The target is Csm2, a subunit of a type III CRISPR complex from Enterococcus italicus. Its binding site is a mostly helical surface where nonpolar patches lie among charged side chains.

Target sequence: MELAKTKTGEMIDLNFARKVVEENKRVKDNRGRQEIVLFNGLTTSKLRNLLELINHVYTKVYNSDDTTLSEDVRDELEYLKVKFAYESGREPAVRTFIEKTYVDKLVDVVLKKNTKKIFLDYCKYFEALVAYAKFYRMGD

The binder is a 121-residue nanobody, which starts as: ELQLVESGGGLVQAGGSLTVSCAASGFTLSSYSMGWSRQAPGKERELVAGIILGIGTLYADTVKGRFTISRDNAKNTLYLQMNSLKPEDTAMYYCARGEREGLFIDFDDYWGQGTQVTVSG

The two are predicted to dock like this:
């Protein structure tokens, strides 16, 4: 997986996905009851909704024989950036998630490299974020 | 005709081990993300372990290092090996399947009837 590096030189890969979720997990004491909070309050439902924005594009590209991205797919990726910006402006938890995980900035990497492989790697990275969040937020 | 049938539950002493199984029929188990969840009386259901296609195996923090998920594709069967069992592991254990295609989102698609694991001591 060759997506990008962070400002500090870390490779953004499946191990980074695990680490960034772990680093943004907190245990809150709520009247003697311990609760797990991710990214300052990102709900499981919001996280699922963010992943679903790309899922139909994933299915289309995965089933394609092309090694580059169609104009339709590229248009959907440009619109995905708009959706991320909108959600970031509305909800501080979504903004924290997007800023810590680079899921918006990585779309630019995908568009620049313009390959099926890089798009599928991006989707796998995003899927890993969702998977780790689901398994680390027990009882949700 | 889709079925997930859990088995292998039972009574075990604290510190003991148990393996539960999930036989799948009507679909090829290796083509889906698969997982185990559990529900104790009066508690909400929680994810325990999963095999997520393209990512690997994942575990809840409460069972990490003690439980191992695996599958046997020839038998179309999912397993959960449970070691160092504690009374708080007492629950009904359910096998679950993710969506047919696309990215993993959740294990809401199909569940079995469950198999009871009771840890005494």
């Amino acid at each position: 997986m060759e997506l990008a590096k962070t400002k500090t030189g870390e490779m953004i890969d499946l191990n980074f996905a695990r680490k960034v979720v772990e680093e943004n997990k907190r245990v809150k004491d709520n009247r003697g009851r311990q609760e797990i909070v991710l990214f300052n309050g990102l709900t499981t439902s919001k996280l699922r909704n963010l992943l679903e924005l790309i899922n139909h594009v994933y299915t289309k590209v995965y089933n394609s024989d092309d090694t580059t991205l169609s104009e339709d797919v590229r248009d959907e990726l440009e619109y995905l950036k708009v959706k991320f910006a909108y959600e970031s402006g509305r909800e501080p938890a979504v903004r924290t998630f997007i800023e810590k995980t680079y899921v918006d900035k990585l779309v630019d990497v995908v568009l620049k490299k313009n390959t099926k492989k890089i798009f599928l790697d991006y989707c796998k990275y995003f899927e890993a974020l969702v998977a780790y969040a689901k398994f680390y937020r027990m009882g949700d | 005709e889709l079925q997930l049938v859990e088995s292998g539950g039972g009574l075990v002493q604290a510190g003991g081990s148990l393996t539960v199984s999930c036989a799948a029929s009507g679909f090829t188990l290796s083509s889906y993300s698969m997982g185990w969840s559990r529900q104790a009386p009066g508690k909400e259901r929680e994810l325990v372990a999963g095999i997520i296609l393209g990512i690997g195996t994942l575990y809840a923090d409460t069972v990490k290092g003690r439980f191992t998920i695996s599958r046997d594709n020839a038998k179309n069967t999912l397993y959960l090996q449970m070691n160092s069992l504690k009374p708080e592991d007492t629950a009904m254990y359910y096998c679950a399947r993710g969506e047919r295609e696309g990215l993993f989102i959740d294990f809401d698609d199909y569940w079995g009837q469950g198999t009871q694991v009771t840890v005494s001591g």

All structures here are predicted, and every verdict on binding is computed from them, not measured. Numbering runs sequentially along each chain and follows no antibody scheme.

At the start, the binder's CDR2 loop lies against the target helix running from Glu127 to Phe135. In CDR3, Leu103 sits among target Leu51, Ile54, Tyr58 and Cys123, while Asp106 pairs with target Arg48 and Lys134. Each candidate is built on and compared with the reference, meaning the best design so far.

Scoring of G54R+L58I places its predicted binding far above that of the starting design. Both swaps are in CDR2. Gly54 only grazes target Leu14, whereas Arg54 hydrogen-bonds to target Tyr58, rests against Lys124 and forms a salt bridge with Glu127. Ile58 covers the same target residues as the leucine: Ala131, Tyr132 and Phe135. The new polar contacts are a plausible source of the gain, although neither swap is tested alone. This candidate becomes the reference.

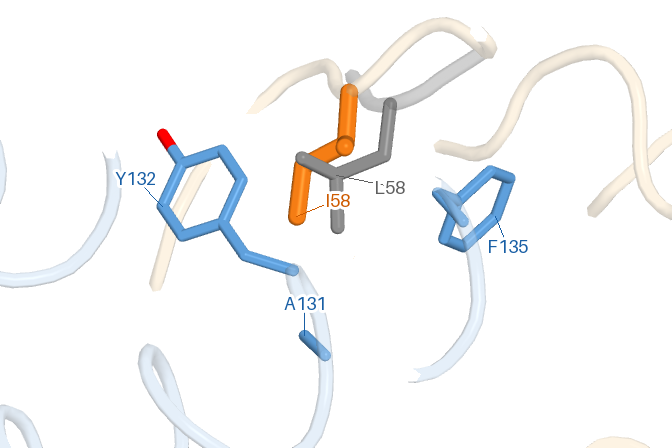
L58I beside target Ala131, Tyr132 and Phe135, with the old side chain gray, the new one orange and target residues blue. The close-ups each come from a single predicted structure, whose polar contacts are dashed; the description keeps to bonds found in a majority of the models.

What is modeled next is I58K+Y59F, and it appears to impair binding severely. In the reference, Ile58 covers its nonpolar patch and its CDR2 neighbor Tyr59 brushes target Phe135 and Tyr136. The candidate cannot be placed reliably, so its contacts are unknown. Burying a lysine's charge on that patch would probably be costly, but losing the tyrosine hydroxyl may also matter. Neither swap is kept.

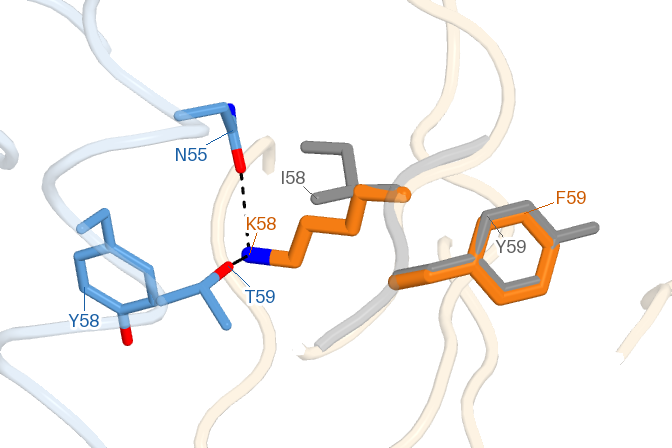
I58K+Y59F with target Asn55, Tyr58 and Thr59, the old binder laid onto the new pose.

Relative to the reference, R54K+I55H makes the nanobody a far poorer predicted binder. It replaces both Arg54 and the adjacent Ile55, which lies against target Leu14, Lys124 and Ala128, and no trustworthy pose emerges. Lysine retains the charge but lacks arginine's broad hydrogen-bonding group, while histidine puts a polar ring where an aliphatic chain fitted. Either could be responsible, and the reference stands.

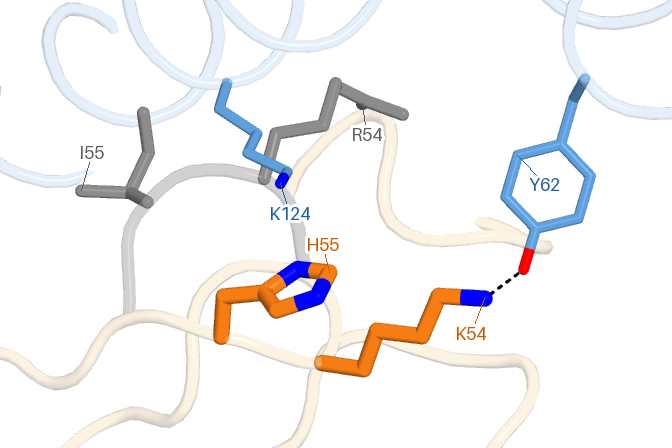
R54K+I55H near target Tyr62 and Lys124, with the old binder superposed on the new pose.

For I52F+E101R, the computed binding outlook is positive. In CDR2, Ile52 hardly reaches target Ala131 and Phe135, but the larger Phe52 settles against both. Position 101 in CDR3 has no lasting contact before or after, though reversing its charge could act indirectly. CDR3 contacts also shift: Arg100 gains a salt bridge with target Glu127, Leu103 reaches target Phe126, and Phe104 leaves target Glu127 and Ala131. Better filling at position 52 may therefore be only part of the explanation. Both swaps are carried forward.

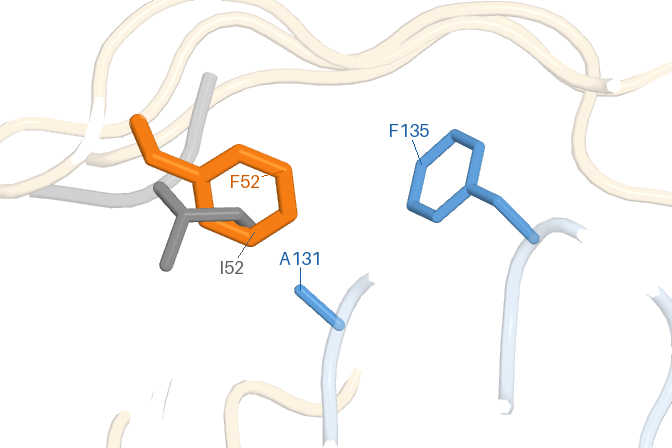
I52F beside target Ala131 and Phe135.

The candidate F52V+R54W is classed by the prediction as strongly affinity-reducing. Val52 keeps only a light touch on target Ala131 and Phe135. Tryptophan at position 54 gives up the hydrogen bond to target Tyr58 and the salt bridge to Glu127, and despite its bulk it merely skims the surface. Lost packing and lost polar contacts may both contribute, and the candidate is dropped.

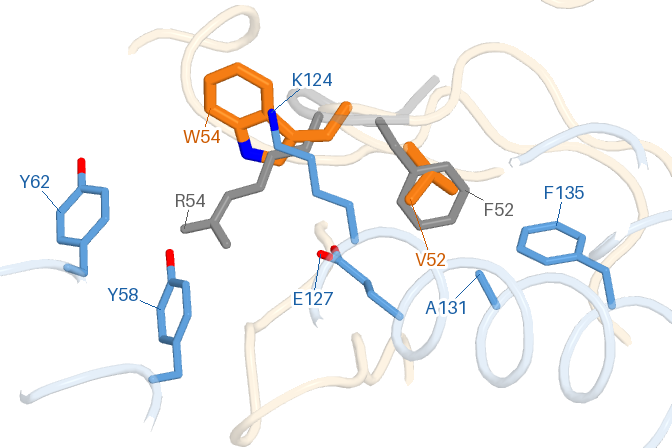
F52V+R54W with target Tyr58, Lys124, Glu127, Ala131 and Phe135.

I58L+F104E leaves predicted binding about as good as before. Leu58 meets the same patch as Ile58. In the reference, Phe104 of CDR3 lies among target Thr44, Leu47, Arg48, Leu51, Val130 and Lys134. Glutamate gives up much of that packing but forms salt bridges with Arg48 and Lys134, while binder Asp106 loses its own bridge to Arg48. Gains and losses may cancel, and the reference is unchanged.

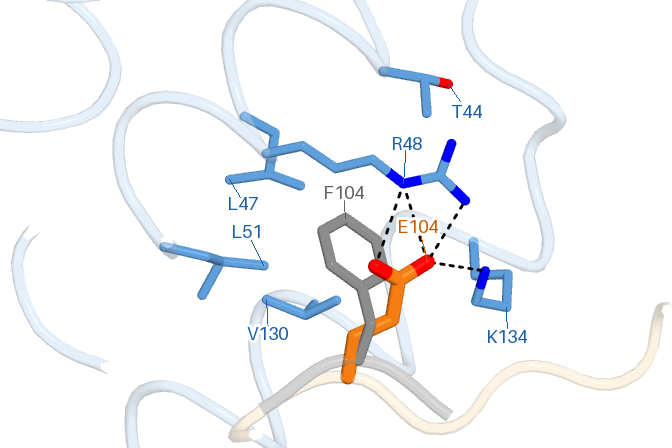
F104E among target Thr44, Leu47, Arg48, Leu51, Val130 and Lys134.

Scoring of T57A+F104E puts its predicted binding above the reference. Glu104 again pairs with target Arg48 and Lys134 and touches Val130, and this time binder Asp106 keeps its bridge to Arg48. In CDR2, Thr57 only brushes target Tyr132, and Ala57 makes no steady contact. An acid seems to suit this basic patch, but the difference from the previous candidate could come from gaining Ala57, retaining Ile58, or both. This candidate becomes the reference.

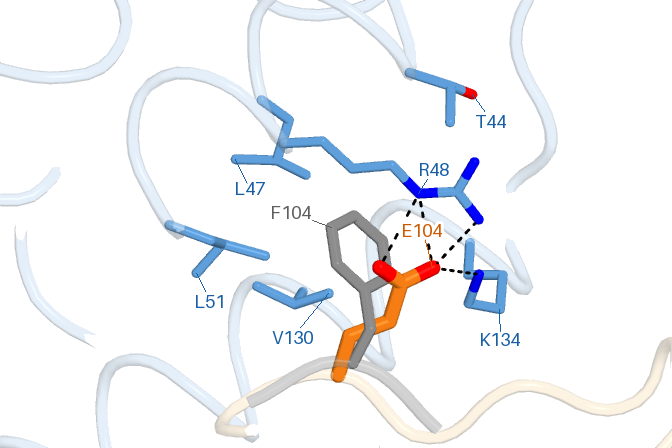
F104E with target Arg48, Val130, Lys134 and their neighbors.

When G50W+D106W is modeled, it appears to impair binding greatly. Trp106 forfeits the aspartate's salt bridges to target Arg48 and Lys134. In CDR2, Trp50 presses on target Phe135, which the glycine scarcely reached, but binder Phe52 moves off Ala131 and Phe135 and onto Tyr132. The added ring may be crowding out a useful neighbor, so a new contact need not be a net gain. Both swaps are discarded.

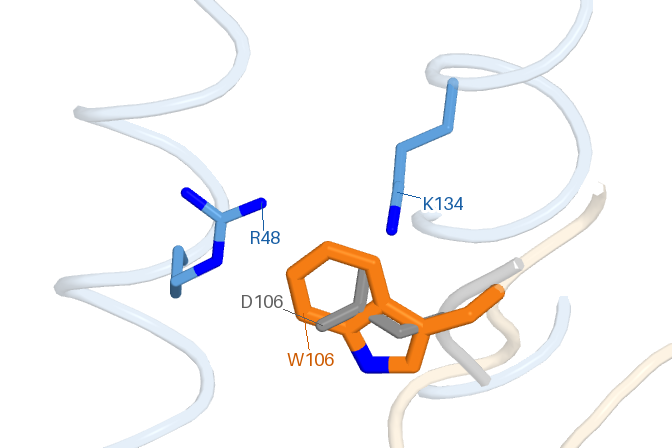
D106W beside target Arg48 and Lys134.

Compared with the reference, M34V+F52T gives a much poorer predicted binder. Position 34 in CDR1 makes no steady target contact with either side chain. Thr52 loses target Phe135 and only grazes Ala131; binder Ile58 also loses Ala131, and framework Asp61 loses its salt bridge to target Lys25. A small polar residue probably underfills position 52, while Val34 might disturb the nanobody's own core. The reference stays.

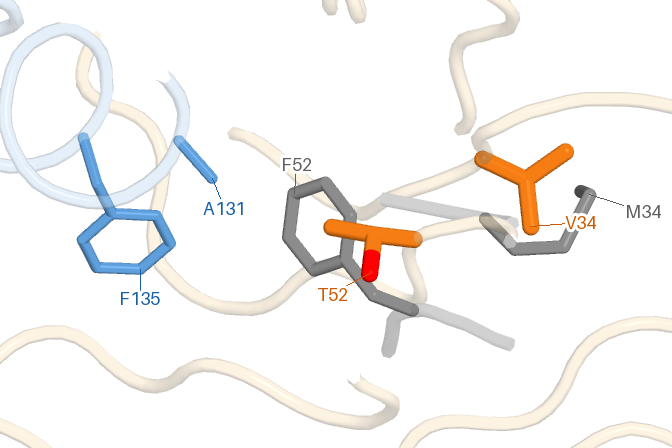
M34V+F52T, shown with target Ala131 and Phe135.

The computed outlook for I55H+G102Y is strongly negative. In the reference, Ile55 leans on target Glu127 and Ala128, and Gly102 in CDR3 passes close to target Asn55 and Tyr58. The candidate has no dependable pose and is set aside. His55 has now appeared in two such candidates, which casts suspicion on it, but tyrosine could equally obstruct a loop shape that glycine allows.

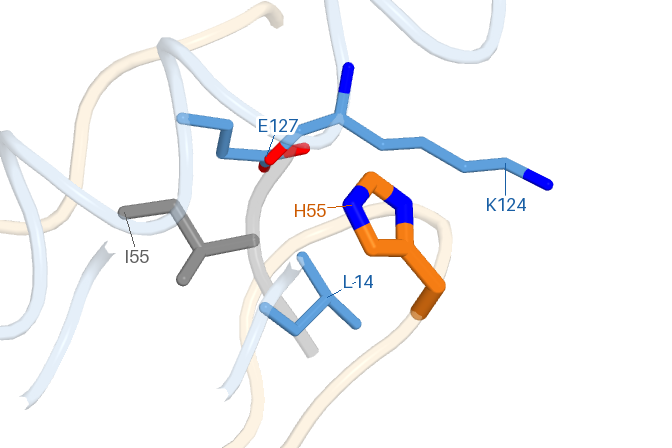
I55H near target Leu14, Lys124 and Glu127, with the old binder overlaid on the new pose.

G50P+L103Y is predicted to be sharply affinity-reducing. Leu103 ordinarily nestles among target Leu51, Ile54, Tyr58, Cys123 and Phe126, with its backbone hydrogen-bonded to Asn55. The new pose is too uncertain to interpret. Tyrosine may be too large and polar for that pocket, and proline in place of Gly50, near target Phe135, may distort the start of CDR2. Neither is retained.

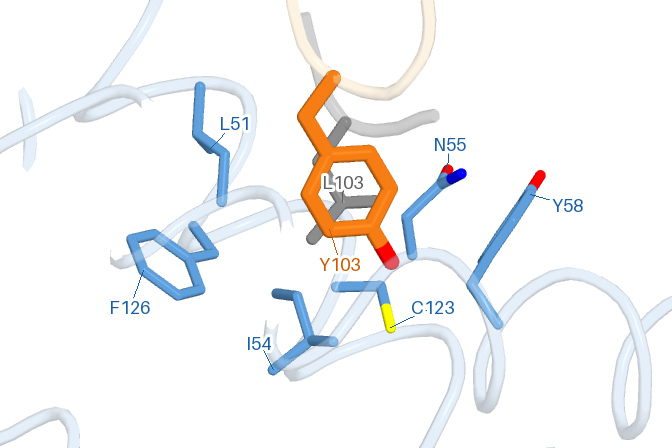
L103Y among target Leu51, Ile54, Asn55, Tyr58, Cys123 and Phe126.

L29I+F52T leaves the nanobody a weaker binder in the model. Position 29 in CDR1 has no stable contact either way. Thr52 lacks the phenylalanine's hold on target Ala131 and Phe135, and binder Ile58 again loses Ala131. A repeated decline with a different partner swap strengthens the case against threonine here, and the candidate is not kept.

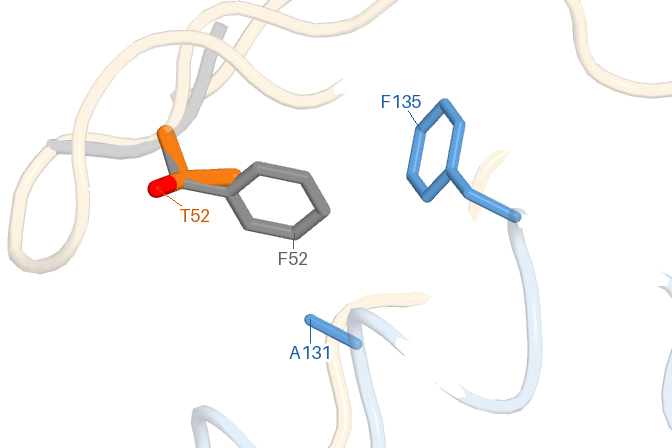
F52T beside target Ala131 and Phe135.

Scoring of R101V+D109K places its predicted binding about level with the reference. Both positions are in CDR3: residue 101 just brushes target Asn55 as either arginine or valine, and residue 109 has no steady contact in either form. Backbone hydrogen bonds appear from binder Arg54 to target Lys124 and from binder Ile105 to target Lys134, without evident benefit. The swapped positions seem peripheral, and the reference holds.

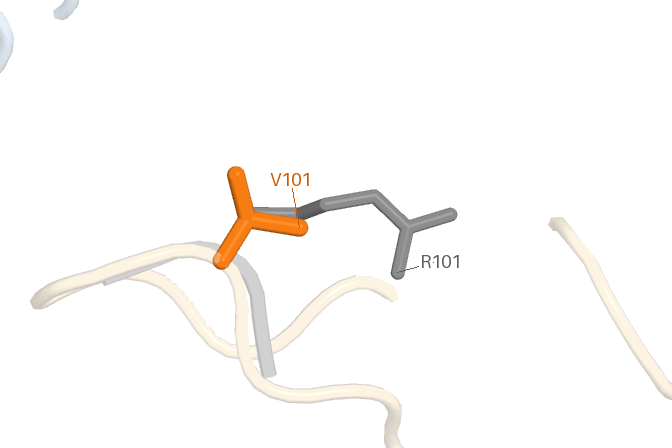
R101V, with no target residue close enough to be drawn.

Modeling I58L+L103G suggests that it impairs binding heavily. The candidate finds no reliable placement. Leu58 has already sat against target Ala131, Tyr132 and Phe135 in other designs, so the likelier cause is Gly103, which would empty the pocket around target Leu51 and Ile54 and loosen the loop. Both swaps are left behind.

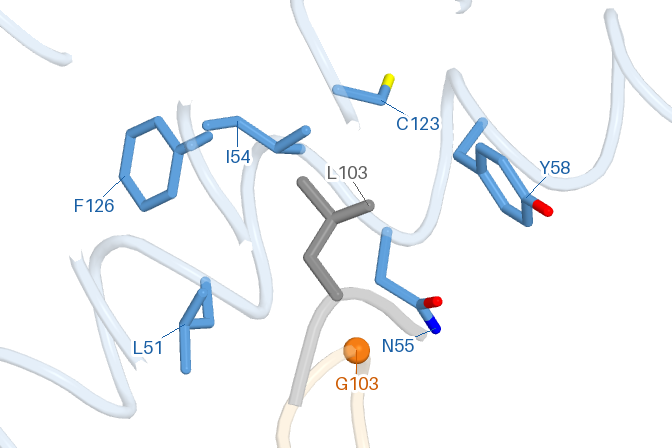
L103G with target Leu51, Ile54, Asn55, Tyr58, Cys123 and Phe126.

Relative to the reference, F52I+R54S yields a roughly equivalent predicted binder. Ile52 only skims target Glu127, Ala131 and Phe135, and Ser54 replaces the arginine's contacts with a hydrogen bond to Glu127. The thinner contacts do not explain the even result. It does show that Phe52 and Arg54 are not indispensable, perhaps because isoleucine supplies enough nonpolar bulk and serine still engages Glu127. The reference is retained.

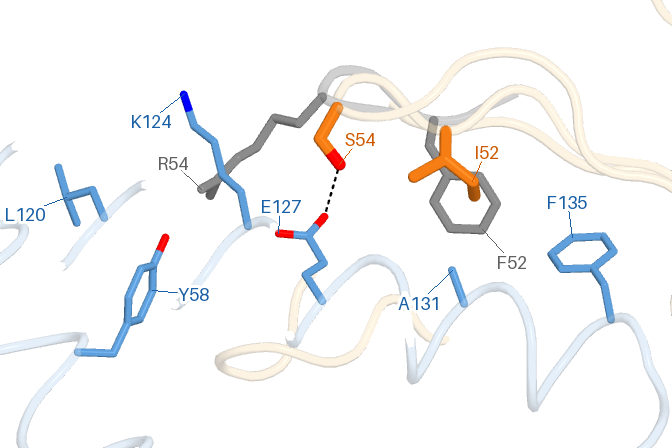
F52I+R54S with target Tyr58, Lys124, Glu127, Ala131 and Phe135.

The best design overall carries I52F+G54R+T57A+L58I+E101R+F104E. It has a confidently modeled interface and is predicted to bind far better than the start.

Final sequence: ELQLVESGGGLVQAGGSLTVSCAASGFTLSSYSMGWSRQAPGKERELVAGIFLRIGAIYADTVKGRFTISRDNAKNTLYLQMNSLKPEDTAMYYCARGERRGLEIDFDDYWGQGTQVTVSG

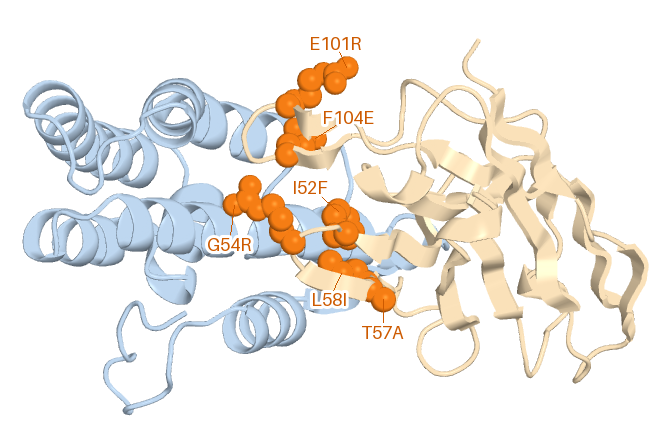
The whole final complex, with the target pale blue, the binder pale orange and side chains that differ from the start as orange spheres.

The predictions favor a binder that covers the target's nonpolar patches and complements the charges beside them. Binder Leu103 fills the pocket formed by target Leu51, Ile54, Tyr58, Cys123 and Phe126. Binder Phe52 and Ile58, helped by Leu47 and Phe107, cover the surface around target Ala131 and Phe135, with isoleucine at 52 and leucine at 58 each tolerated in one pairing. Binder Ile55 adds aliphatic packing near target Ala128. Acids at binder positions 104 and 106 meet target Arg48 and Lys134, while a hydrogen-bond donor at 54, arginine or possibly serine, engages target Glu127.

The predictions disfavor candidates with glycine or tyrosine at binder position 103, valine or threonine at 52, lysine at 58, histidine at 55, lysine or tryptophan at 54, or tryptophan at 106, as well as bulky or rigid replacements for Gly50 and Gly102. Because every swap comes with a partner, these warnings are firmest where the pattern repeats, at positions 52, 55 and 103.